The surface this nanobody covered, on a DUF222 domain-containing protein from Actinomycetes, was made of several helices and their neighboring loops. It mixed charged side chains with aromatic rings, prolines and glycines. All the structures and outcomes below are model-based predictions, and none has been tested experimentally.

Target sequence: MTSFAGWSAAELTALAKALHEARFAHEPNDSLVWQSPTVIDLHVAALQELERRRPRRPGSGAPSNGERWLRWRGRPEQEVVVRNLARDPELLQRCRDEGAPFVRALLRPFILEDADVDAILSQARATDRWPDGDADSDERTPAP

Starting nanobody: EVQLVESGGGLVQAGGSLRLSCVASGITSLGDYLAWYRQPPGNERDWVATIYRGSTRYADSVKGRFTVSRDNAKNTLYLQMNSLEPEDTATYYCWDMWGDIWGQGTLVTVSS

The two are predicted to dock like this:
């Protein structure tokens, strides 16, 4: 489906950055974009091609090649994802109903362990109870 | 050859402060998705802070004590570290996420 023959590494980096920003940098995000299988597939393919082209450098001190973009732990996108899921109760409910495989597919290219999925859903539920521009009650907070 | 160069590390007493700097060498500019990581002796490299398109994020262990910032005119990323604790002892690395470029690190030692 997607061929990157003839693309430079710089062009691929720009594409991957644009797709990453479109999916993960906005609040609220655009569900047509961030959930689109086509957008997700292209995002993943661009990153995979960049990793395939990367020179090996044993002993560099960097995280393992190819997986640095994919590991969920430590990613600042976590907070954005949690807040955007909290704004979409129907999607959040689907994440809970369909479970980890659905959440992992939604958040490709990130690699999530089961504990990561549980944390996202728990935090999004708590944040959903903070609808403060609008409504609800409360006492406050569980703070974010 | 393109490299990131960290500086500003050293030995400091607990409660003290340091400011780390990271610059790109050559003609390369730092991108807009930059991070600091640290590797305590004998441990894995852990995420510390990120700056991405003006937004900042911090690991819980440093929140309120560390501040990441950048100066686009100087093409420099900073990490201001206040109220340092012995557990902050580590080699600190900057990382340009999109360029997949790491620095060689600067050692911070916090003595009790």
């Amino acid at each position: 489906m997607t061929s990157f023959a003839g693309w430079s590494a710089a062009e691929l980096t720009a594409l991957a950055k644009a797709l990453h920003e479109a999916r993960f940098a906005h609040e609220p995000n655009d569900s047509l974009v961030w959930q689109s299988p086509t957008v997700i597939d292209l995002h993943v393919a661009a990153l995979q091609e960049l990793e395939r082209r990367r020179p090996r450098r044993p002993g560099s001190g960097a995280p393992s090649n190819g997986e640095r973009w994919l590991r969920w732990r430590g990613r600042p996108e976590q907070e954005v994802v949690v807040r955007n899921l909290a704004r979409d109760p129907e999607l959040l409910q689907r994440c809970r109903d369909e479970g980890a495989p659905f959440v992992r597919a939604l958040l490709r290219p990130f690699i999530l362990e089961d504990a990561d999925v549980d944390a996202i859903l728990s935090q999004a539920r708590a944040t959903d109870r903070w609808p403060d521009g609008d409504a609800d009650s409360d006492e406050r907070t569980p703070a974010p | 050859e393109v490299q990131l160069v960290e500086s500003g590390g050293g030995l400091v007493q607990a409660g003290g402060s340091l400011r780390l700097s990271c610059v790109a060498s050559g003609i390369t500019s730092l991108g807009d998705y930059l991070a600091w990581y640290r590797q305590p002796p004998g441990n894995e490299r852990d995420w510390v802070a990120t700056i991405y398109r003006g937004s900042t994020r911090y690991a819980d262990s440093v929140k309120g004590r560390f501040t990441v910032s950048r100066d686009n005119a100087k093409n420099t990323l900073y990490l201001q570290m206040n109220s340092l604790e012995p557990e902050d002892t580590a080699t600190y690395y900057c990382w340009d996420m999109w360029g997949d470029i790491w620095g060689q690190g600067t050692l911070v030692t916090v003595s009790s």

Residues are numbered sequentially along each chain, not by an antibody scheme. Each candidate was made from, and compared with, the baseline, meaning the best design up to that point.

## Candidate 1: R57N and M97E

The binder's R57, in CDR2, lay against target P76 and formed a salt bridge with E79, while M97 in CDR3 rested on target W69. Replacing both was predicted to be severely damaging, and the baseline stood. No reliable binding pose emerged. Putting a charge beside a tryptophan may have been costly, but the two replacements could not be judged separately.

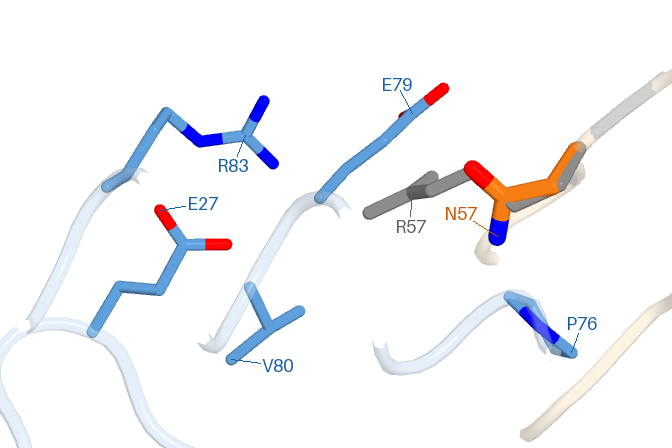
R57N laid onto the earlier pose near target P76 and E79, with the old side chain gray, the new one orange and target residues blue. The close-ups each come from a single predicted structure, whose polar contacts are dashed; some don't hold up in repeat predictions, and the text doesn't count them.

## Candidate 2: M97F

Here the methionine against target W69 became phenylalanine. The replacement was predicted to be neutral and was not kept. F97 leaned on target R68 and made a backbone hydrogen bond to it, while binder Y52 lost touch with target H20. The gains and losses may have cancelled.

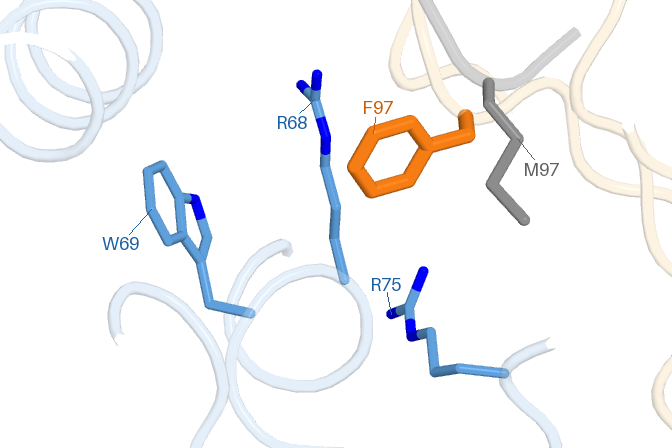
M97F with target R68, W69 and R75.

## Candidate 3: Y52W

In CDR2, Y52 packed against target H20. With tryptophan there, the nanobody was predicted to bind far more tightly, and this became the baseline. W52 kept H20 and also reached target F24, A25, P76 and E77, while binder R57 gained contact with target R75. The larger ring system probably bridged stretches of the target that tyrosine could not fully span.

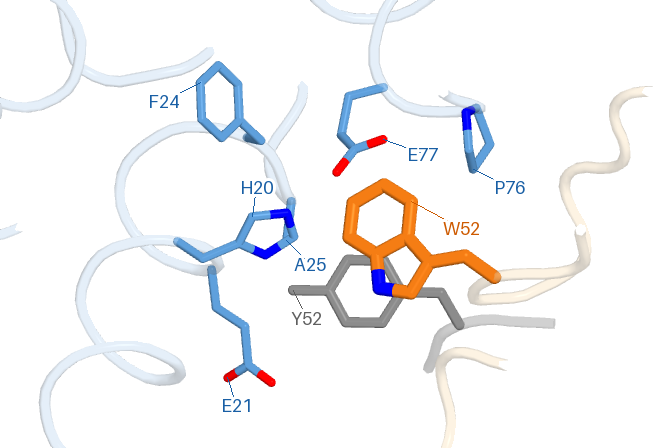
Y52W among target H20, F24, A25, P76 and E77.

## Candidate 4: D100T

D100, in CDR3, lay against target R54 and formed a salt bridge with it. Threonine was predicted to weaken binding and was dropped. The pose shifted: T100 made hydrogen bonds involving backbone with target R54 and N65, and binder W102 lost target A62. These neutral bonds apparently could not stand in for the charge pair.

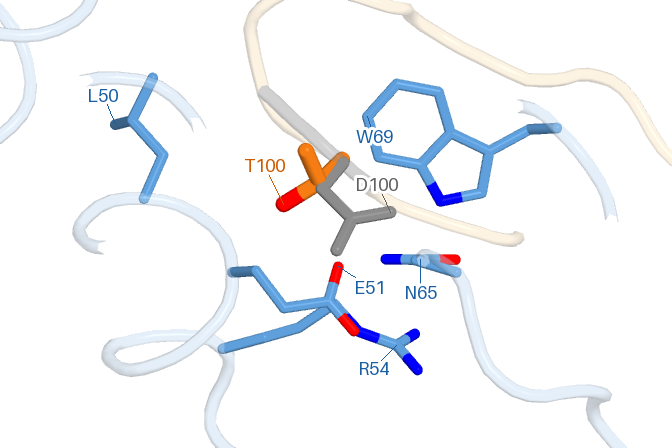
D100T near target R54 and N65, with the old binder laid onto the new pose.

## Candidate 5: W52I

Isoleucine replaced the tryptophan that spanned target H20, F24, A25, P76 and E77. This candidate was expected to be a much weaker binder, so W52 stayed. I52 held no steady contact, the pose moved, and binder Y33 lost its hold on target R75, P76 and E77. Hydrophobicity alone seemed insufficient without a broad, flat ring.

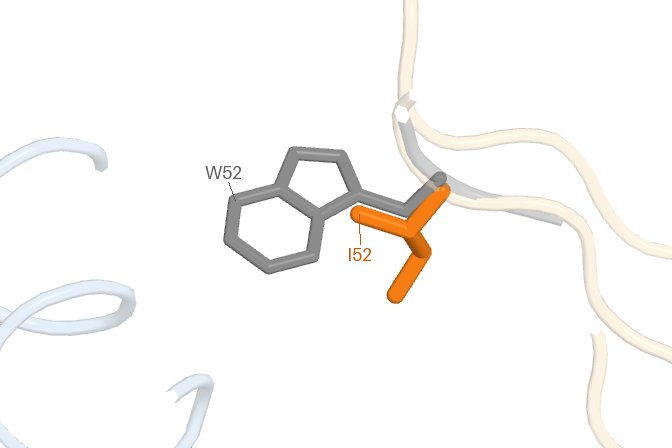
W52I, with the old binder laid onto the new pose and no target residue close enough to draw.

## Candidate 6: Y33F

The CDR1 residue Y33 touched target H20, R75, P76 and E77, and hydrogen-bonded to R75 and E77. Removing its hydroxyl was predicted to be deleterious, and tyrosine was retained. F33 still met R75 and P76, but the hydrogen bonds were gone, which probably explained the result. The salt bridge from binder D32 to target K17 also disappeared, as did the contact of binder W102 with target A62.

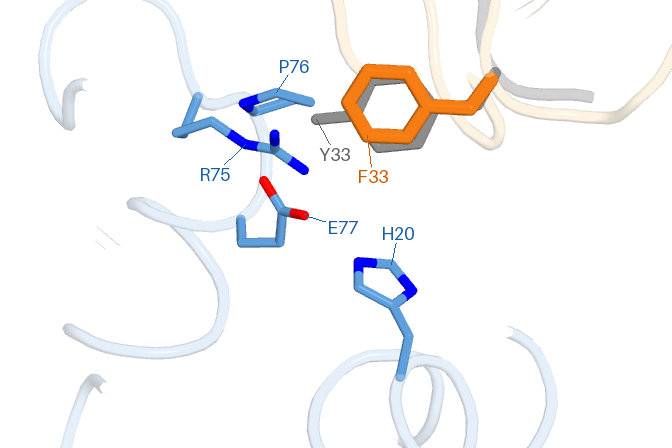
Y33F beside target H20, R75, P76 and E77.

## Candidate 7: S55L

S55, in CDR2, only grazed target P76 and E79. Leucine was predicted to strengthen binding and joined the baseline. L55 settled against P76, although binder R45 lost a hydrogen bond to the backbone of target G61. A longer, nonpolar side chain likely covered the proline ring better than serine could.

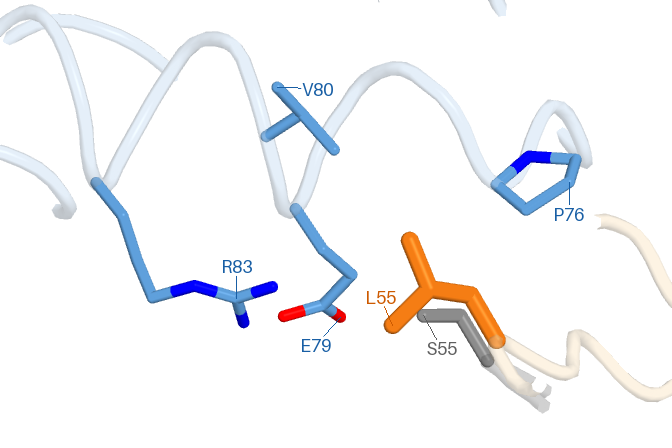
S55L near target P76, E79, V80 and R83.

## Candidate 8: W95Y

In CDR3, W95 lay against target P63 and R68. Tyrosine was predicted to be tolerated, with no clear gain, so the baseline was unchanged. Y95 gave up P63 but kept R68 and hydrogen-bonded to it. Nearby, binder M97, W98 and D100 picked up contacts with target W69, L47 and R54, respectively. These additions may simply have offset the smaller ring.

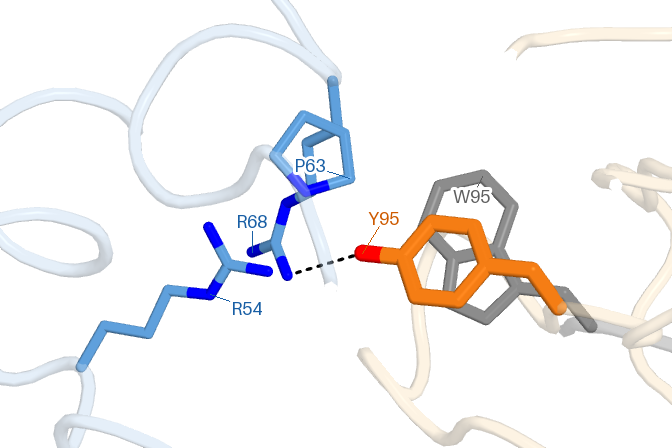
W95Y with target R54, P63 and R68.

## Candidate 9: W95I

The same tryptophan, against target P63 and R68, next became isoleucine. The nanobody was predicted to bind more weakly, and the replacement was discarded. I95 hardly reached R68, and binder R45 lost its contacts with target S60 and G61, though binder M97 gained target W69. A short, branched side chain seemed a poor substitute for an aromatic ring beside this arginine.

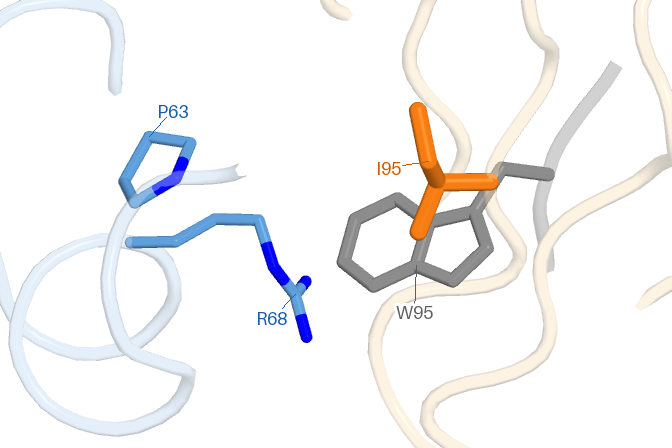
W95I with target P63 and R68.

## Candidate 10: R57T and W95Y

In the baseline, binder R57 rested on target G74 and P76, and W95 on target P63 and R68. Replacing them together was predicted to be advantageous, and both replacements were carried forward. T57 kept its predecessor's contacts and added a hydrogen bond to the G74 backbone, while Y95 hydrogen-bonded to target R54 and R68. Binder Y37 gained a hydrogen bond to target E67, and binder W47 and M97 met target R71 and W69, respectively.

Since W95Y alone had been neutral on this baseline, the gain probably came from R57T or from the combination. Threonine's short polar side chain may have suited the exposed loop backbone.

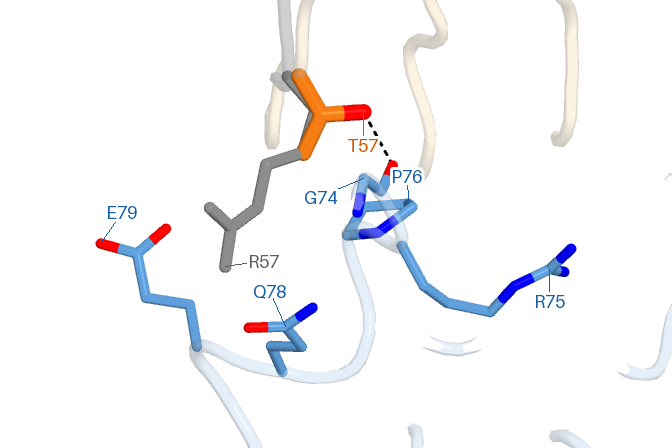
R57T beside target G74, R75, P76, Q78 and E79.

## Candidate 11: W52L and Y95K

Binder W52 covered target H20, F24, A25, P76 and E77, and Y95 hydrogen-bonded to target R54 and R68. Exchanging them for leucine and lysine was predicted to be highly deleterious, and neither was kept. The complex had no dependable pose. Losing the ring at 52 and placing a positive charge near the arginines were both plausible causes, but their shares were unknown.

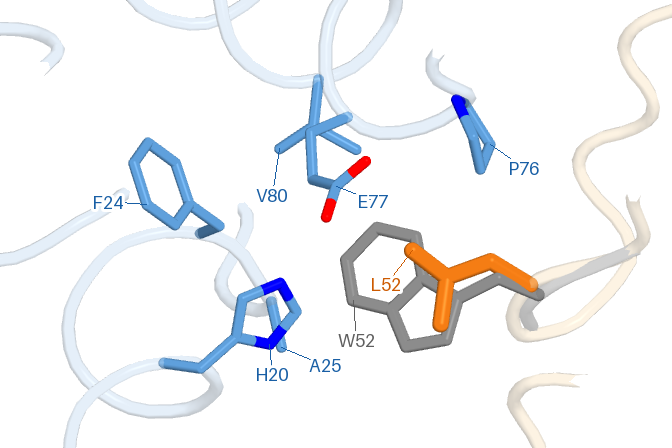
W52L laid onto the earlier pose, among target H20, F24, A25, P76 and E77.

## Candidate 12: D100T

Threonine was tried again at 100, where the binder's aspartate now formed salt bridges with target R54 and R68 and packed against R68. This time the replacement was predicted to weaken binding greatly, and it was again set aside. T100 only brushed R54. Binder Y33, Y37 and W47 also lost their links to target H20, E67 and R71, respectively. The larger penalty might have reflected the aspartate's pairing with both arginines.

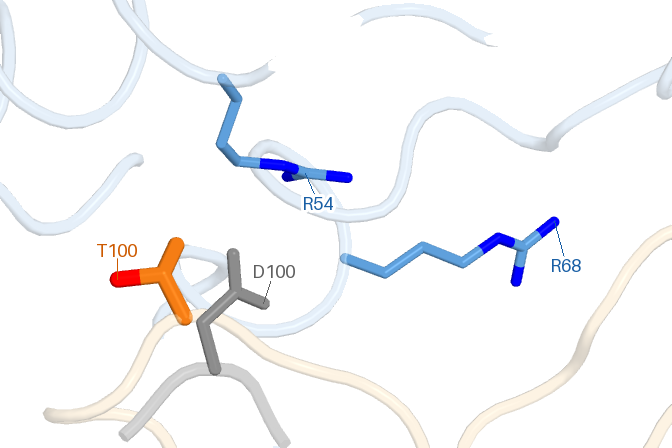
D100T with target R54 and R68.

## Candidate 13: D100Y

The aspartate paired with target R54 and R68 was then replaced by tyrosine. A much weaker binder was expected, and D100 remained. Y100 packed against target L50, R54 and W69, but the salt bridges vanished, along with the same binder Y33, Y37 and W47 contacts. Added bulk apparently did not make up for the missing negative charge.

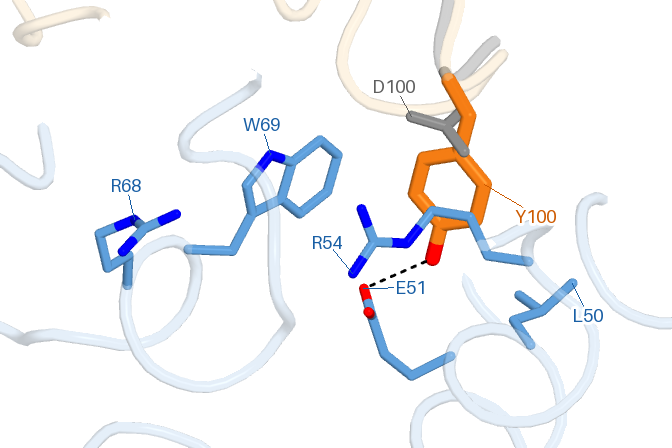
D100Y among target L50, R54, R68 and W69.

## Candidate 14: W52Y

Position 52 went back to tyrosine, from the tryptophan touching target H20, F24, A25, P76 and E77. The reversal was predicted to be damaging and was not adopted. Y52 held H20, P76 and E77 but missed F24 and A25, probably because its ring was smaller. Binder R53 regained a salt bridge with target E21, while binder Y33 and W47 lost target H20 and R71, respectively.

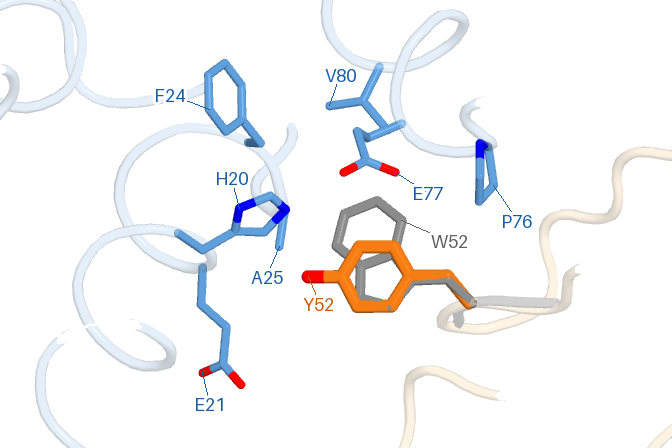
W52Y among target H20, F24, A25, P76 and E77.

## Candidate 15: T28G

T28, in CDR1, had no lasting contact with the target. Glycine was predicted to be neutral, and the baseline stood. G28 made no steady contact either, so this position likely contributed little to the interface.

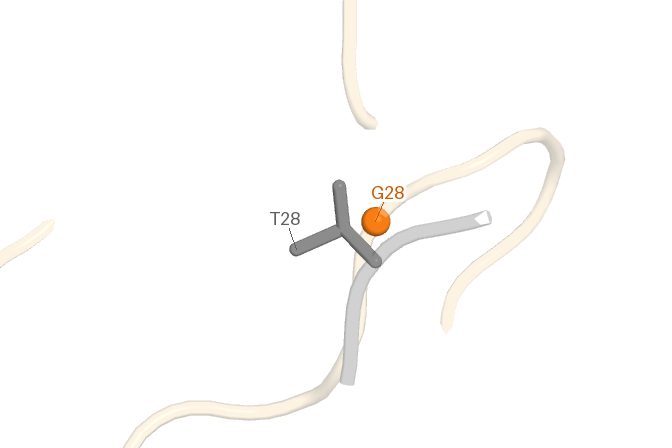
T28G, with no target residue close enough to draw.

## What the predictions favored

The best design was candidate 10, carrying Y52W, S55L, R57T and W95Y. It was predicted to bind far more tightly than the starting nanobody, with a confidently modelled interface.

Final nanobody: EVQLVESGGGLVQAGGSLRLSCVASGITSLGDYLAWYRQPPGNERDWVATIWRGLTTYADSVKGRFTVSRDNAKNTLYLQMNSLEPEDTATYYCYDMWGDIWGQGTLVTVSS

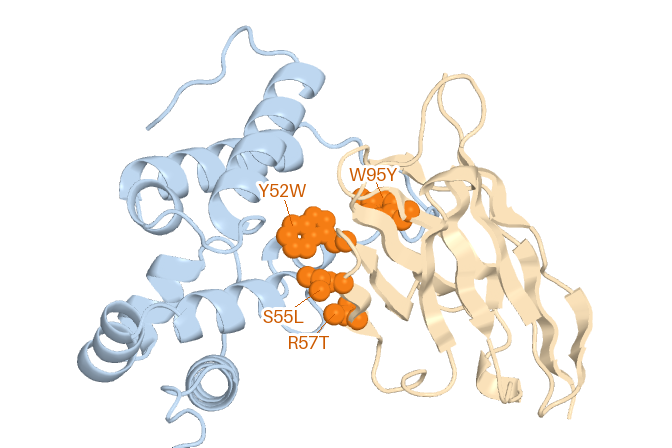
The final complex, with the target pale blue, the binder pale orange and side chains that differ from the start shown as orange spheres.

Around target H20, F24 and P76, the predictions favored a large aromatic at binder position 52, with tryptophan ahead of tyrosine. They also favored tyrosine at 33 for hydrogen bonds to target R75 and E77, leucine at 55 against P76 and, at least alongside Y95, threonine at 57 by the G74 backbone.

Facing target R54 and R68, they favored the negative charge of aspartate at 100 and an aromatic at 95, while methionine and phenylalanine both served at 97. Binder W98 lay across target A16, K17, H20 and W69, and framework residues Y37, R45, W47 and W102 extended the interface, although none of these was varied.

The replacements to avoid, by these predictions, were a smaller side chain at 52, isoleucine at 95, loss of the hydroxyl at 33 and an uncharged residue at 100.